# Side-chain edits in a minibinder against a Flavobacterium DUF4286 protein

The target is a DUF4286 domain-containing protein from Flavobacterium, possibly represented here by a single domain. Its site combines β-strands, a neighbouring helix and nearby loops, and the binder is a 70-residue miniprotein. Every structure and every effect on binding described here is computed, not measured by experiment.

Target sequence: MIIYNVTINITEEIHDAWLLWMNNQHIPEVMATGKFLSARLVRVHVDQPMDTIVFAAQYVCKDKATLEQYYLEDAPKMRQKGLELWGDQALYFRTELEVISEF

Starting binder sequence: MKKKKYTVKSSADVSIDEYGNYEIDLNLILISKDPDEPPIRVPVGITVPSPELIPKAIEVAKNIVLSMLN

A model of the two together, with the target as the first chain:
Amino acid sequence: MIIYNVTINITEEIHDAWLLWMNNQHIPEVMATGKFLSARLVRVHVDQPMDTIVFAAQYVCKDKATLEQYYLEDAPKMRQKGLELWGDQALYFRTELEVISEF
Amino acid sequence: MKKKKYTVKSSADVSIDEYGNYEIDLNLILISKDPDEPPIRVPVGITVPSPELIPKAIEVAKNIVLSMLN
Repeated sequence: MIIYNVTINITEEIHDAWLLWMNNQHIPEVMATGKFLSARLVRVHVDQPMDTIVFAAQYVCKDKATLEQYYLEDAPKMRQKGLELWGDQALYFRTELEVISEF
Repeated sequence: MKKKKYTVKSSADVSIDEYGNYEIDLNLILISKDPDEPPIRVPVGITVPSPELIPKAIEVAKNIVLSMLN
């Protein structure tokens, strides 16, 4: 299993609106592609004060081949929607995690 | 100040996607103070709407990774 991990830095200005959009629209649209088994949105706590707030959206995918299809078929469209709404007030950092164990 | 466990080097390939956005394929190379520990490569994908944001996005990515590991 692969976790498609998206770390997001947002400004305080957009926080409430961005969180509502993530929960009510964006994450449901990503799940509706049928390529992910589950999703989690978490806040990343940092030790030092920042002008930005850090979240991680974690999408569980069954395998790398399915994630590659998401990149090909859906990902450019999904990224464009966020960029149109939030511009430079949200920065998205994509990494891939492999699940080694679950308990 | 405590000694940092890692320093970071980076390289990036930048392309333009079908919407005119800048795709950054970033490779962060984490170099440990422990000479017996091999470097760690962290691939990071970033998309920004303008080229002026590329340096900021790379710097933010470095800072996030370092804050998690150091």

In the starting complex, the binder's third strand pairs with a target strand through a backbone hydrogen bond from binder Gly45 to target Arg94. Binder Val44, Ile46, Val60, Ala61 and Ile64 gather around target Phe93. Binder Asp17, Tyr19, Asn21, Glu23 and Thr47 meet the target helix, which carries Arg79 and Gln80. Each design edits the running best, initially this starting binder, and is compared with it.

## Design 1: V48A + A61E

Predicted binding after V48A + A61E is reduced. Binder strand residue Val48 only grazes target Leu91, and alanine loses that touch. In the binder helix, Glu61 lies against target Phe93 as alanine did. A carboxylate beside an aromatic ring may be costly, but the two edits cannot be separated. Neither is kept.

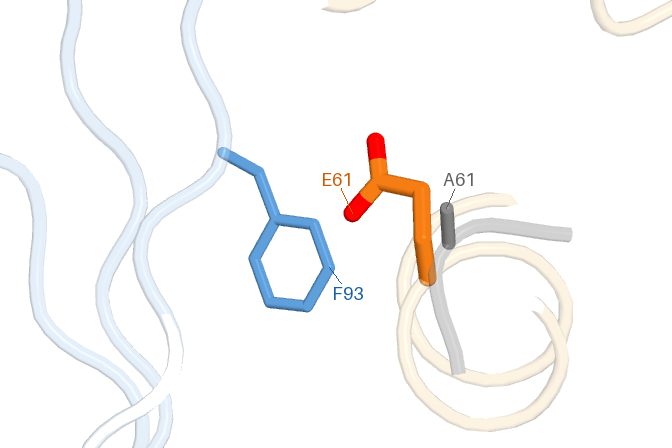
A61E beside target Phe93, with the old side chain gray, the new one orange and target residues blue. The close-ups each come from a single predicted structure, whose polar contacts are dashed; the text goes by what most predictions agree on, which may be fewer bonds.

## Design 2: D17Q

D17Q is expected to leave the binder holding the target less tightly. Asp17, on the binder's first strand, forms a salt bridge with target Arg79, whereas neutral glutamine finds no lasting partner. Binder Thr47 also loses its hydrogen bond to that arginine. The lost charge pair is a plausible cause, and Asp17 stays.

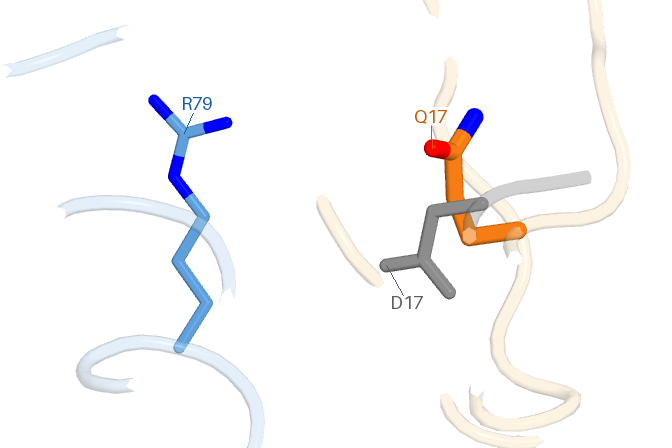
D17Q with target Arg79.

## Design 3: L53I + L69A

Compared with the running best, L53I + L69A produces tighter predicted binding. Ile53, in the binder helix, rests against target Asp88 just as leucine did, and binder position 69 has no stable target contact before or after. Elsewhere, binder Ser67 gains a hydrogen bond to the backbone of target Asp47, which may reflect a small adjustment of the helix. Neither edit can be credited alone, and both are carried forward.

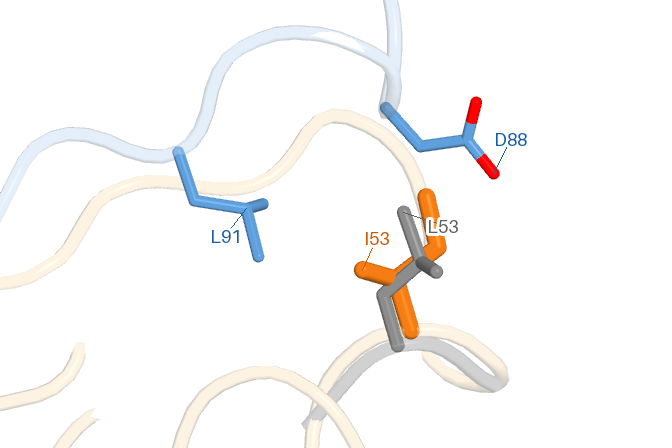
L53I with target Asp88 and Leu91.

## Design 4: E23F + A61V

Following E23F + A61V, modelled binding is greatly reduced. Glu23, on the binder's second strand, forms salt bridges with target Arg79 and Arg94, while phenylalanine merely lies against Arg94. Binder Val61 still meets target Phe93, but binder Ile46 leaves that ring, and binder Thr47 and Ile53 lose contacts with target Arg94 and Asp88, respectively. Added bulk at either position could be displacing these neighbours. Both edits are dropped.

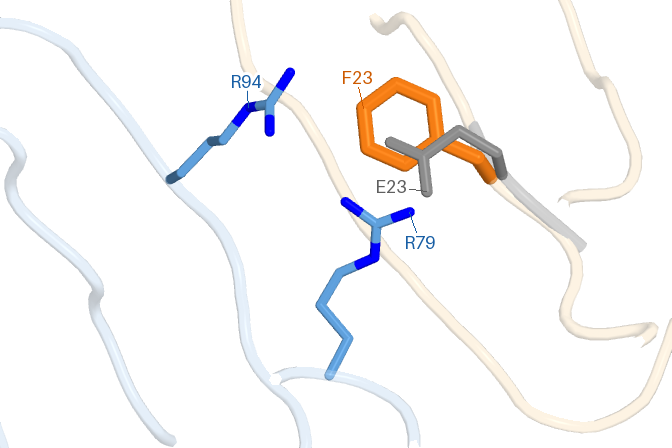
E23F with target Arg79 and Arg94.

## Design 5: V60T

The V60T variant's predicted affinity is about the same. At this binder helix position, threonine keeps valine's contacts with target Asn9, Leu91 and Phe93. The two side chains share a branched shape, suggesting that fit matters more here than a fully nonpolar surface. The running best retains Val60.

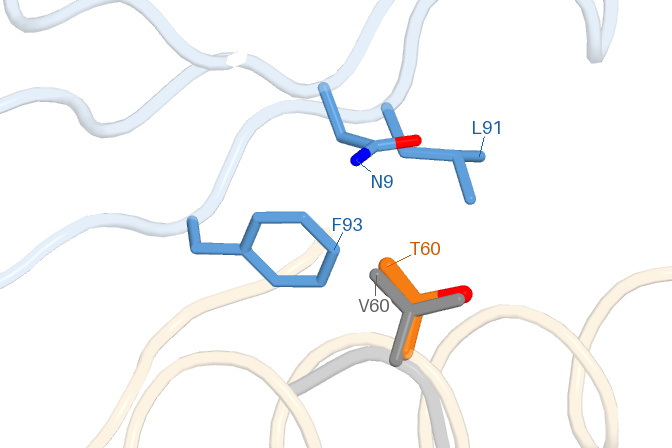
V60T with target Asn9, Leu91 and Phe93.

## Design 6: A57Y

Computed binding after A57Y is weaker. Ala57, in the binder helix, only brushes target Leu91 and Phe93, while tyrosine packs against both. Binder Thr47 meanwhile loses contact with target Leu83. The added contacts do not explain the decline, although a large ring may disturb how the surfaces sit together. Ala57 stays.

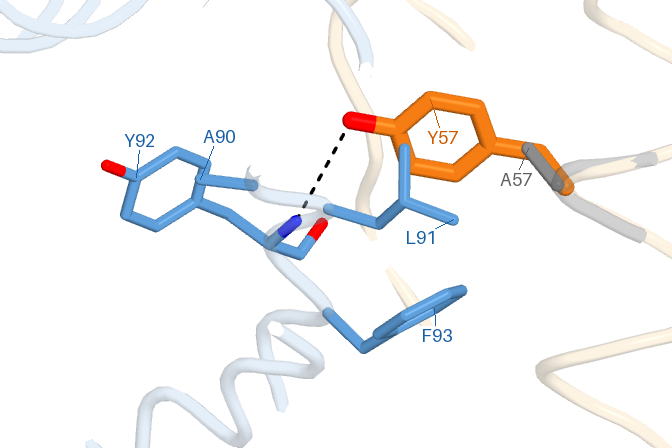
A57Y with target Ala90, Leu91, Tyr92 and Phe93.

## Design 7: Y19N + P43W

Y19N + P43W is predicted to loosen the binder's hold. Binder loop residue Tyr19 covers target Pro76, Lys77 and Gln80, and asparagine exchanges this for a hydrogen bond to the Pro76 backbone. On the binder's third strand, Trp43 skims target Arg94 and Thr95 much as proline did. Binder Thr47 also loses contacts with target Arg79 and Leu83. Either edit could be responsible, and neither is kept.

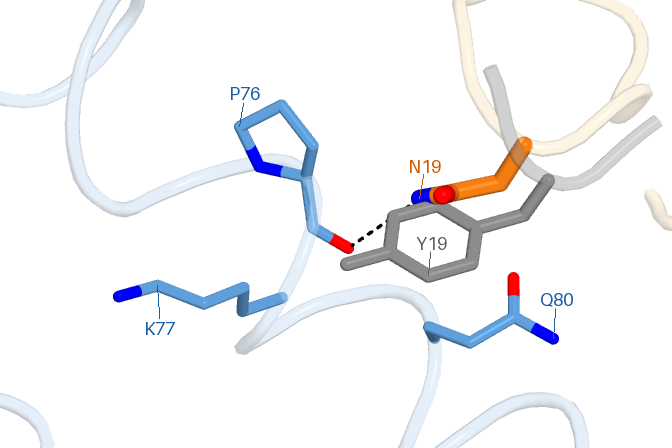
Y19N with target Pro76, Lys77 and Gln80.

## Design 8: N21M

Relative to the running best, N21M produces roughly equivalent predicted binding. Asn21, on the binder's second strand, hydrogen-bonds to target Gln80 and touches Leu83, while methionine packs against both. Nonpolar contact apparently compensates for the missing hydrogen bond. Asn21 is retained.

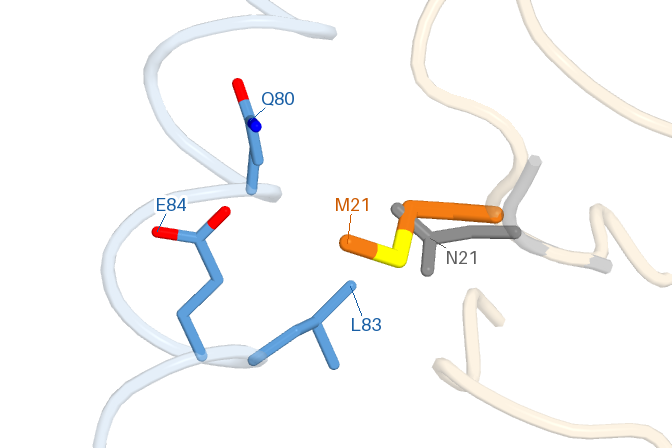
N21M with target Gln80, Leu83 and Glu84.

## Design 9: E23R

Following E23R, predicted binding is reduced. The binder gives up its salt bridges to target Arg79 and Arg94 and places a positive charge close to Arg79, which probably repels it. Binder Thr47 loses contacts with target Arg79 and Leu83. A new salt bridge from binder Lys2 to target Asp47 does not offset the changes, and the edit is dropped.

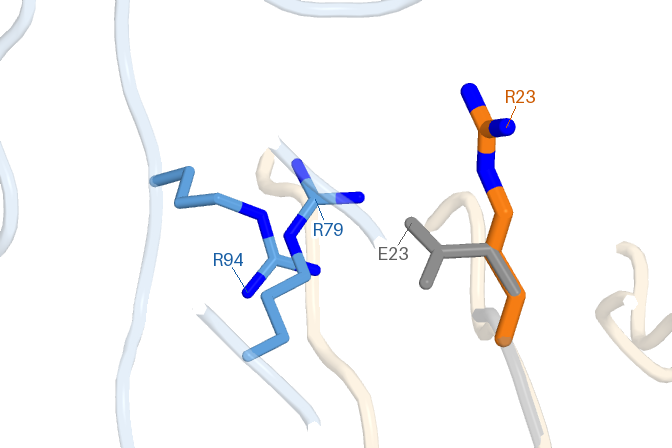
E23R with target Arg79 and Arg94.

## Design 10: E23K

The E23K variant's computed affinity is essentially maintained. Binder Lys23 also forfeits both salt bridges, but it only grazes target Arg94 and makes no close approach to target Arg79. The bridges therefore appear dispensable, and arginine's penalty may arise from where its charge sits. Glu23 remains in the running best.

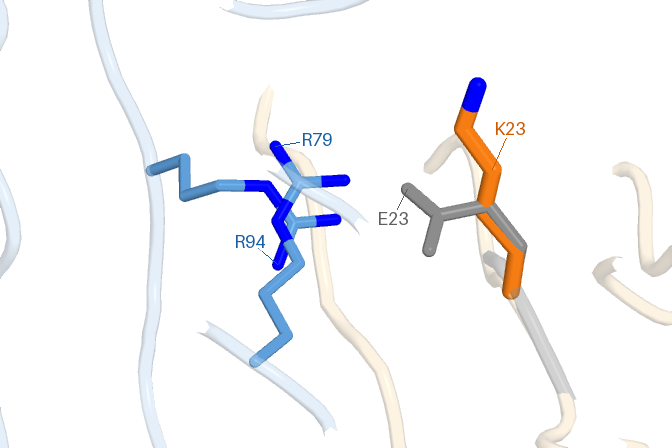
E23K with target Arg79 and Arg94.

## Design 11: V44Q

Modelled binding after V44Q is about unchanged. Val44, on the binder's third strand, packs against target Phe93, whereas glutamine lies against target Thr95. Binder Met68 also gains contact with target Val46. One set of contacts seems to substitute for the other, and binder Val44 is retained.

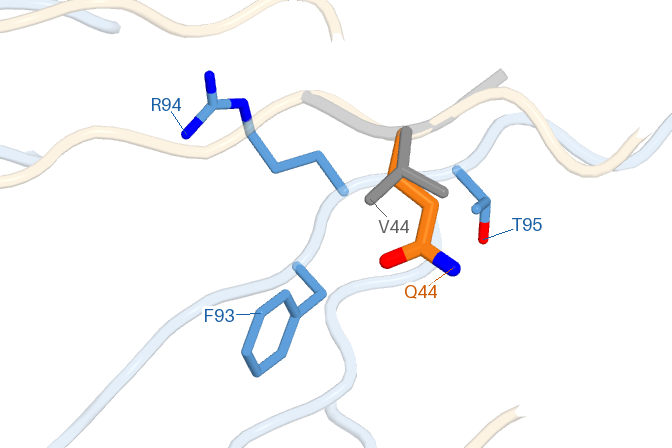
V44Q with target Phe93, Arg94 and Thr95.

## Design 12: E23I + M68Q

E23I + M68Q is expected to leave the binder less tightly bound. Binder Ile23 makes only glancing contact with target Arg79 and Arg94 in place of the salt bridges. In the binder helix, Met68 brushes target Val44 and Val46, and glutamine reaches only the former. Binder Ser67 loses its hydrogen bond to the target Asp47 backbone. Since E23K tolerates losing the bridges, their absence alone is an unlikely explanation. The edits' effects remain unresolved, and both are dropped.

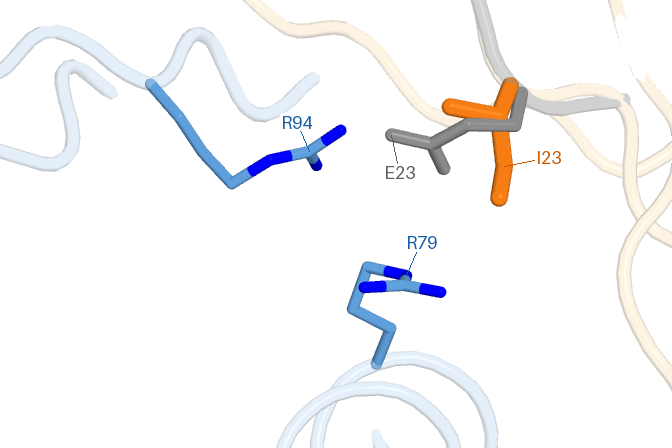
E23I with target Arg79 and Arg94.

## Design 13: N63R

Against the running best, N63R produces tighter predicted binding. In the binder helix, Asn63 lightly touches target Gln48, and arginine just reaches target Met50 in the same loop. Binder Lys56 gains a hydrogen bond to the backbone of target Asp88. Arginine's own contact is too slight to explain the gain, so the benefit may be indirect. N63R is carried forward.

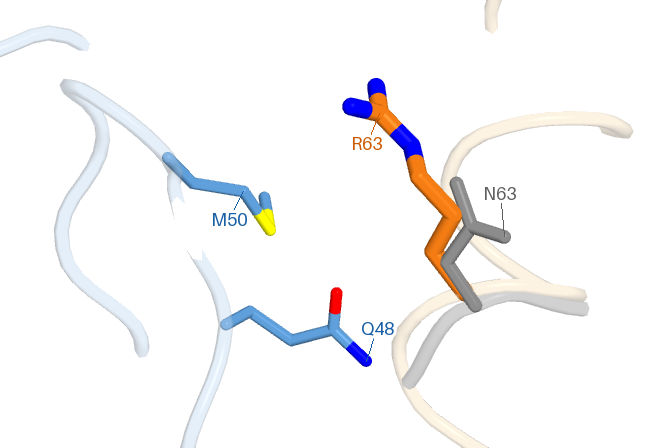
N63R with target Gln48 and Met50.

## Design 14: V60Y

Following V60Y, computed binding is reduced. Binder Tyr60 keeps valine's contacts with target Asn9, Leu91 and Phe93 and adds Thr52. However, binder Lys56, one helical turn away, loses its salt bridge and backbone hydrogen bond with target Asp88, along with its packing against Leu91. Given that threonine is tolerated, the ring is probably too large for this position. Val60 stays.

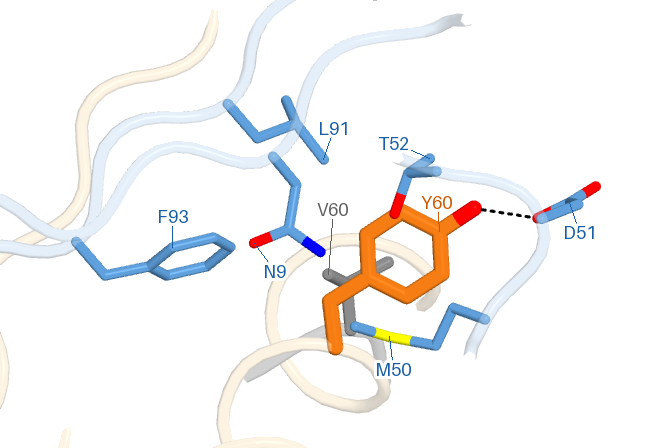
V60Y with target Asn9, Thr52, Leu91 and Phe93.

## Design 15: V44A

The V44A variant's predicted affinity decreases. Binder Ala44 no longer contacts target Phe93 and scarcely reaches Arg94 and Thr95. Binder Lys56 loses its hydrogen bond to the target Asp88 backbone, while binder Asp17 regains a salt bridge with target Arg79. Read alongside V44Q, this suggests that the position needs enough side chain to rest on either Phe93 or Thr95. The edit is dropped.

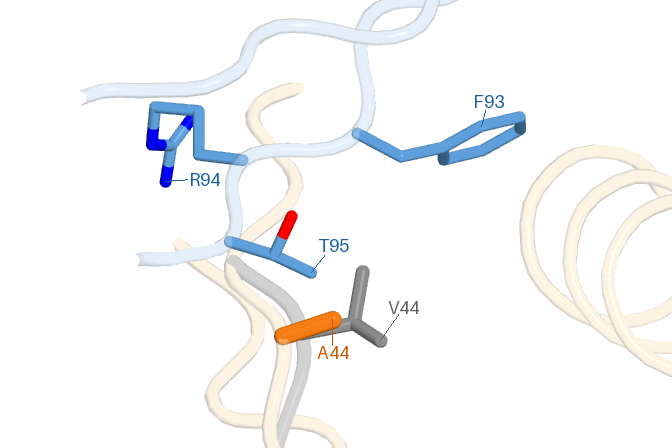
V44A with target Phe93, Arg94 and Thr95.

## Design 16: V65F

Predicted binding after V65F is improved. Val65, in the binder helix, has no persistent target contact, whereas phenylalanine reaches target Phe93 and Thr95. The ring probably fills available space and extends the nonpolar cluster, and no other contact is lost. V65F is carried forward.

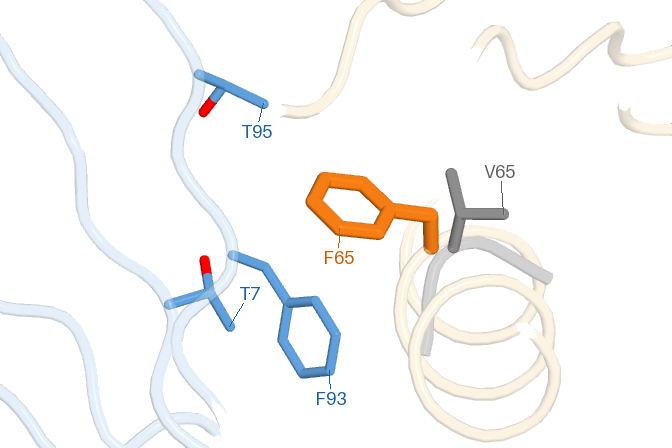
V65F with target Thr7, Phe93 and Thr95.

## Design 17: I46V

I46V is expected to leave the binder holding the target about as tightly. On the binder's third strand, valine still packs against target Phe93, and binder Thr47 gains packing against target Arg79. Isoleucine's extra carbon appears unnecessary, but the running best retains Ile46.

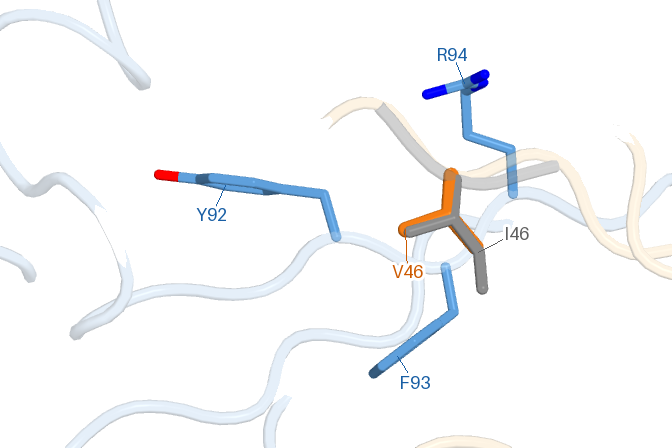
I46V with target Tyr92, Phe93 and Arg94.

## Design 18: Y19Q

Compared with the running best, Y19Q produces similar predicted binding. Binder Gln19 only skims target Pro76 and Gln80, replacing tyrosine's broader contact with these residues and Lys77. Binder Thr47 loses its hydrogen bond to target Arg79, while binder Met68 gains contact with target Val44. The ring seems inessential, so its removal alone may not explain design 7. Tyr19 is retained.

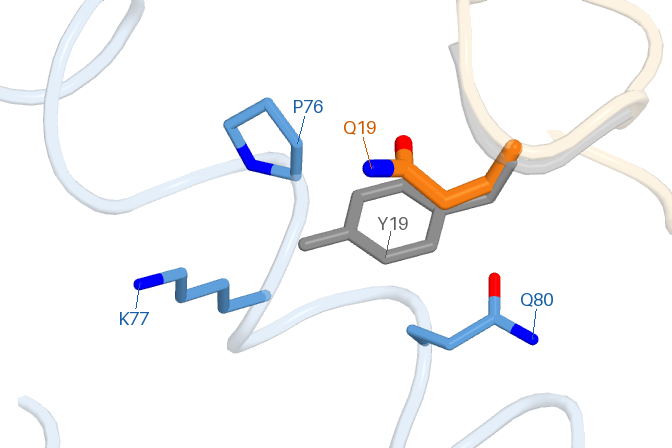
Y19Q with target Pro76, Lys77 and Gln80.

## The overall best design

Design 16 is the overall best, carrying L53I + N63R + V65F + L69A. Its predicted binding is much stronger than that of the starting binder, and its interface is modelled with confidence.

Final binder sequence: MKKKKYTVKSSADVSIDEYGNYEIDLNLILISKDPDEPPIRVPVGITVPSPEIIPKAIEVAKRIFLSMAN

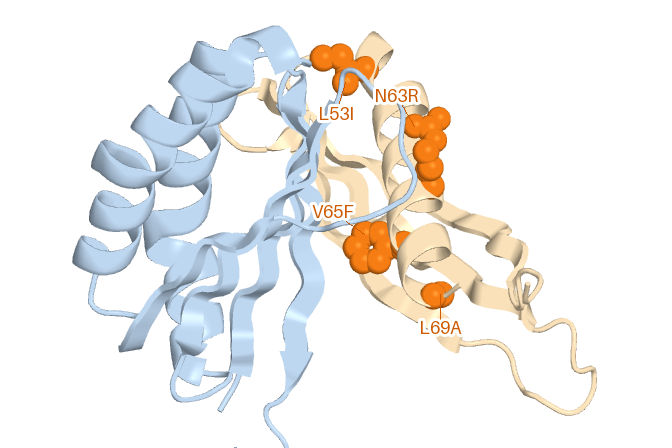
The final complex, with the target pale blue, the binder pale orange and side chains that differ from the start shown as orange spheres.

## What this target wants from a binder

The predictions favor a mostly nonpolar cluster around target Phe93, formed by binder positions 44, 46, 60, 61, 64 and 65, beside the backbone pairing of binder Gly45 with target Arg94. In the binder, position 65 benefits from phenylalanine, 46 accepts isoleucine or valine, and 60 suits compact valine or threonine. Position 44 accepts valine or glutamine but fares worse with alanine. Alanine remains the supported choice at 61, although its replacements appear only in paired edits.

Around this cluster, the favored binder has Lys56 engaging target Asp88, Arg63 resting against target Pro49, Ser67 bonding to the target Asp47 backbone, and Thr47 bonding to target Arg79 and Arg94. Facing the target helix, binder positions 19 and 21 tolerate glutamine and methionine, respectively. Aspartate is preferred to glutamine at binder position 17, although its salt bridge is absent from the final model, and position 23 accepts glutamate or lysine.

The predictions disfavor arginine at binder position 23, close to target Arg79, and tyrosine at binder positions 57 and 60. Added bulk appears to help where it reaches open target surface without costing neighbouring contacts.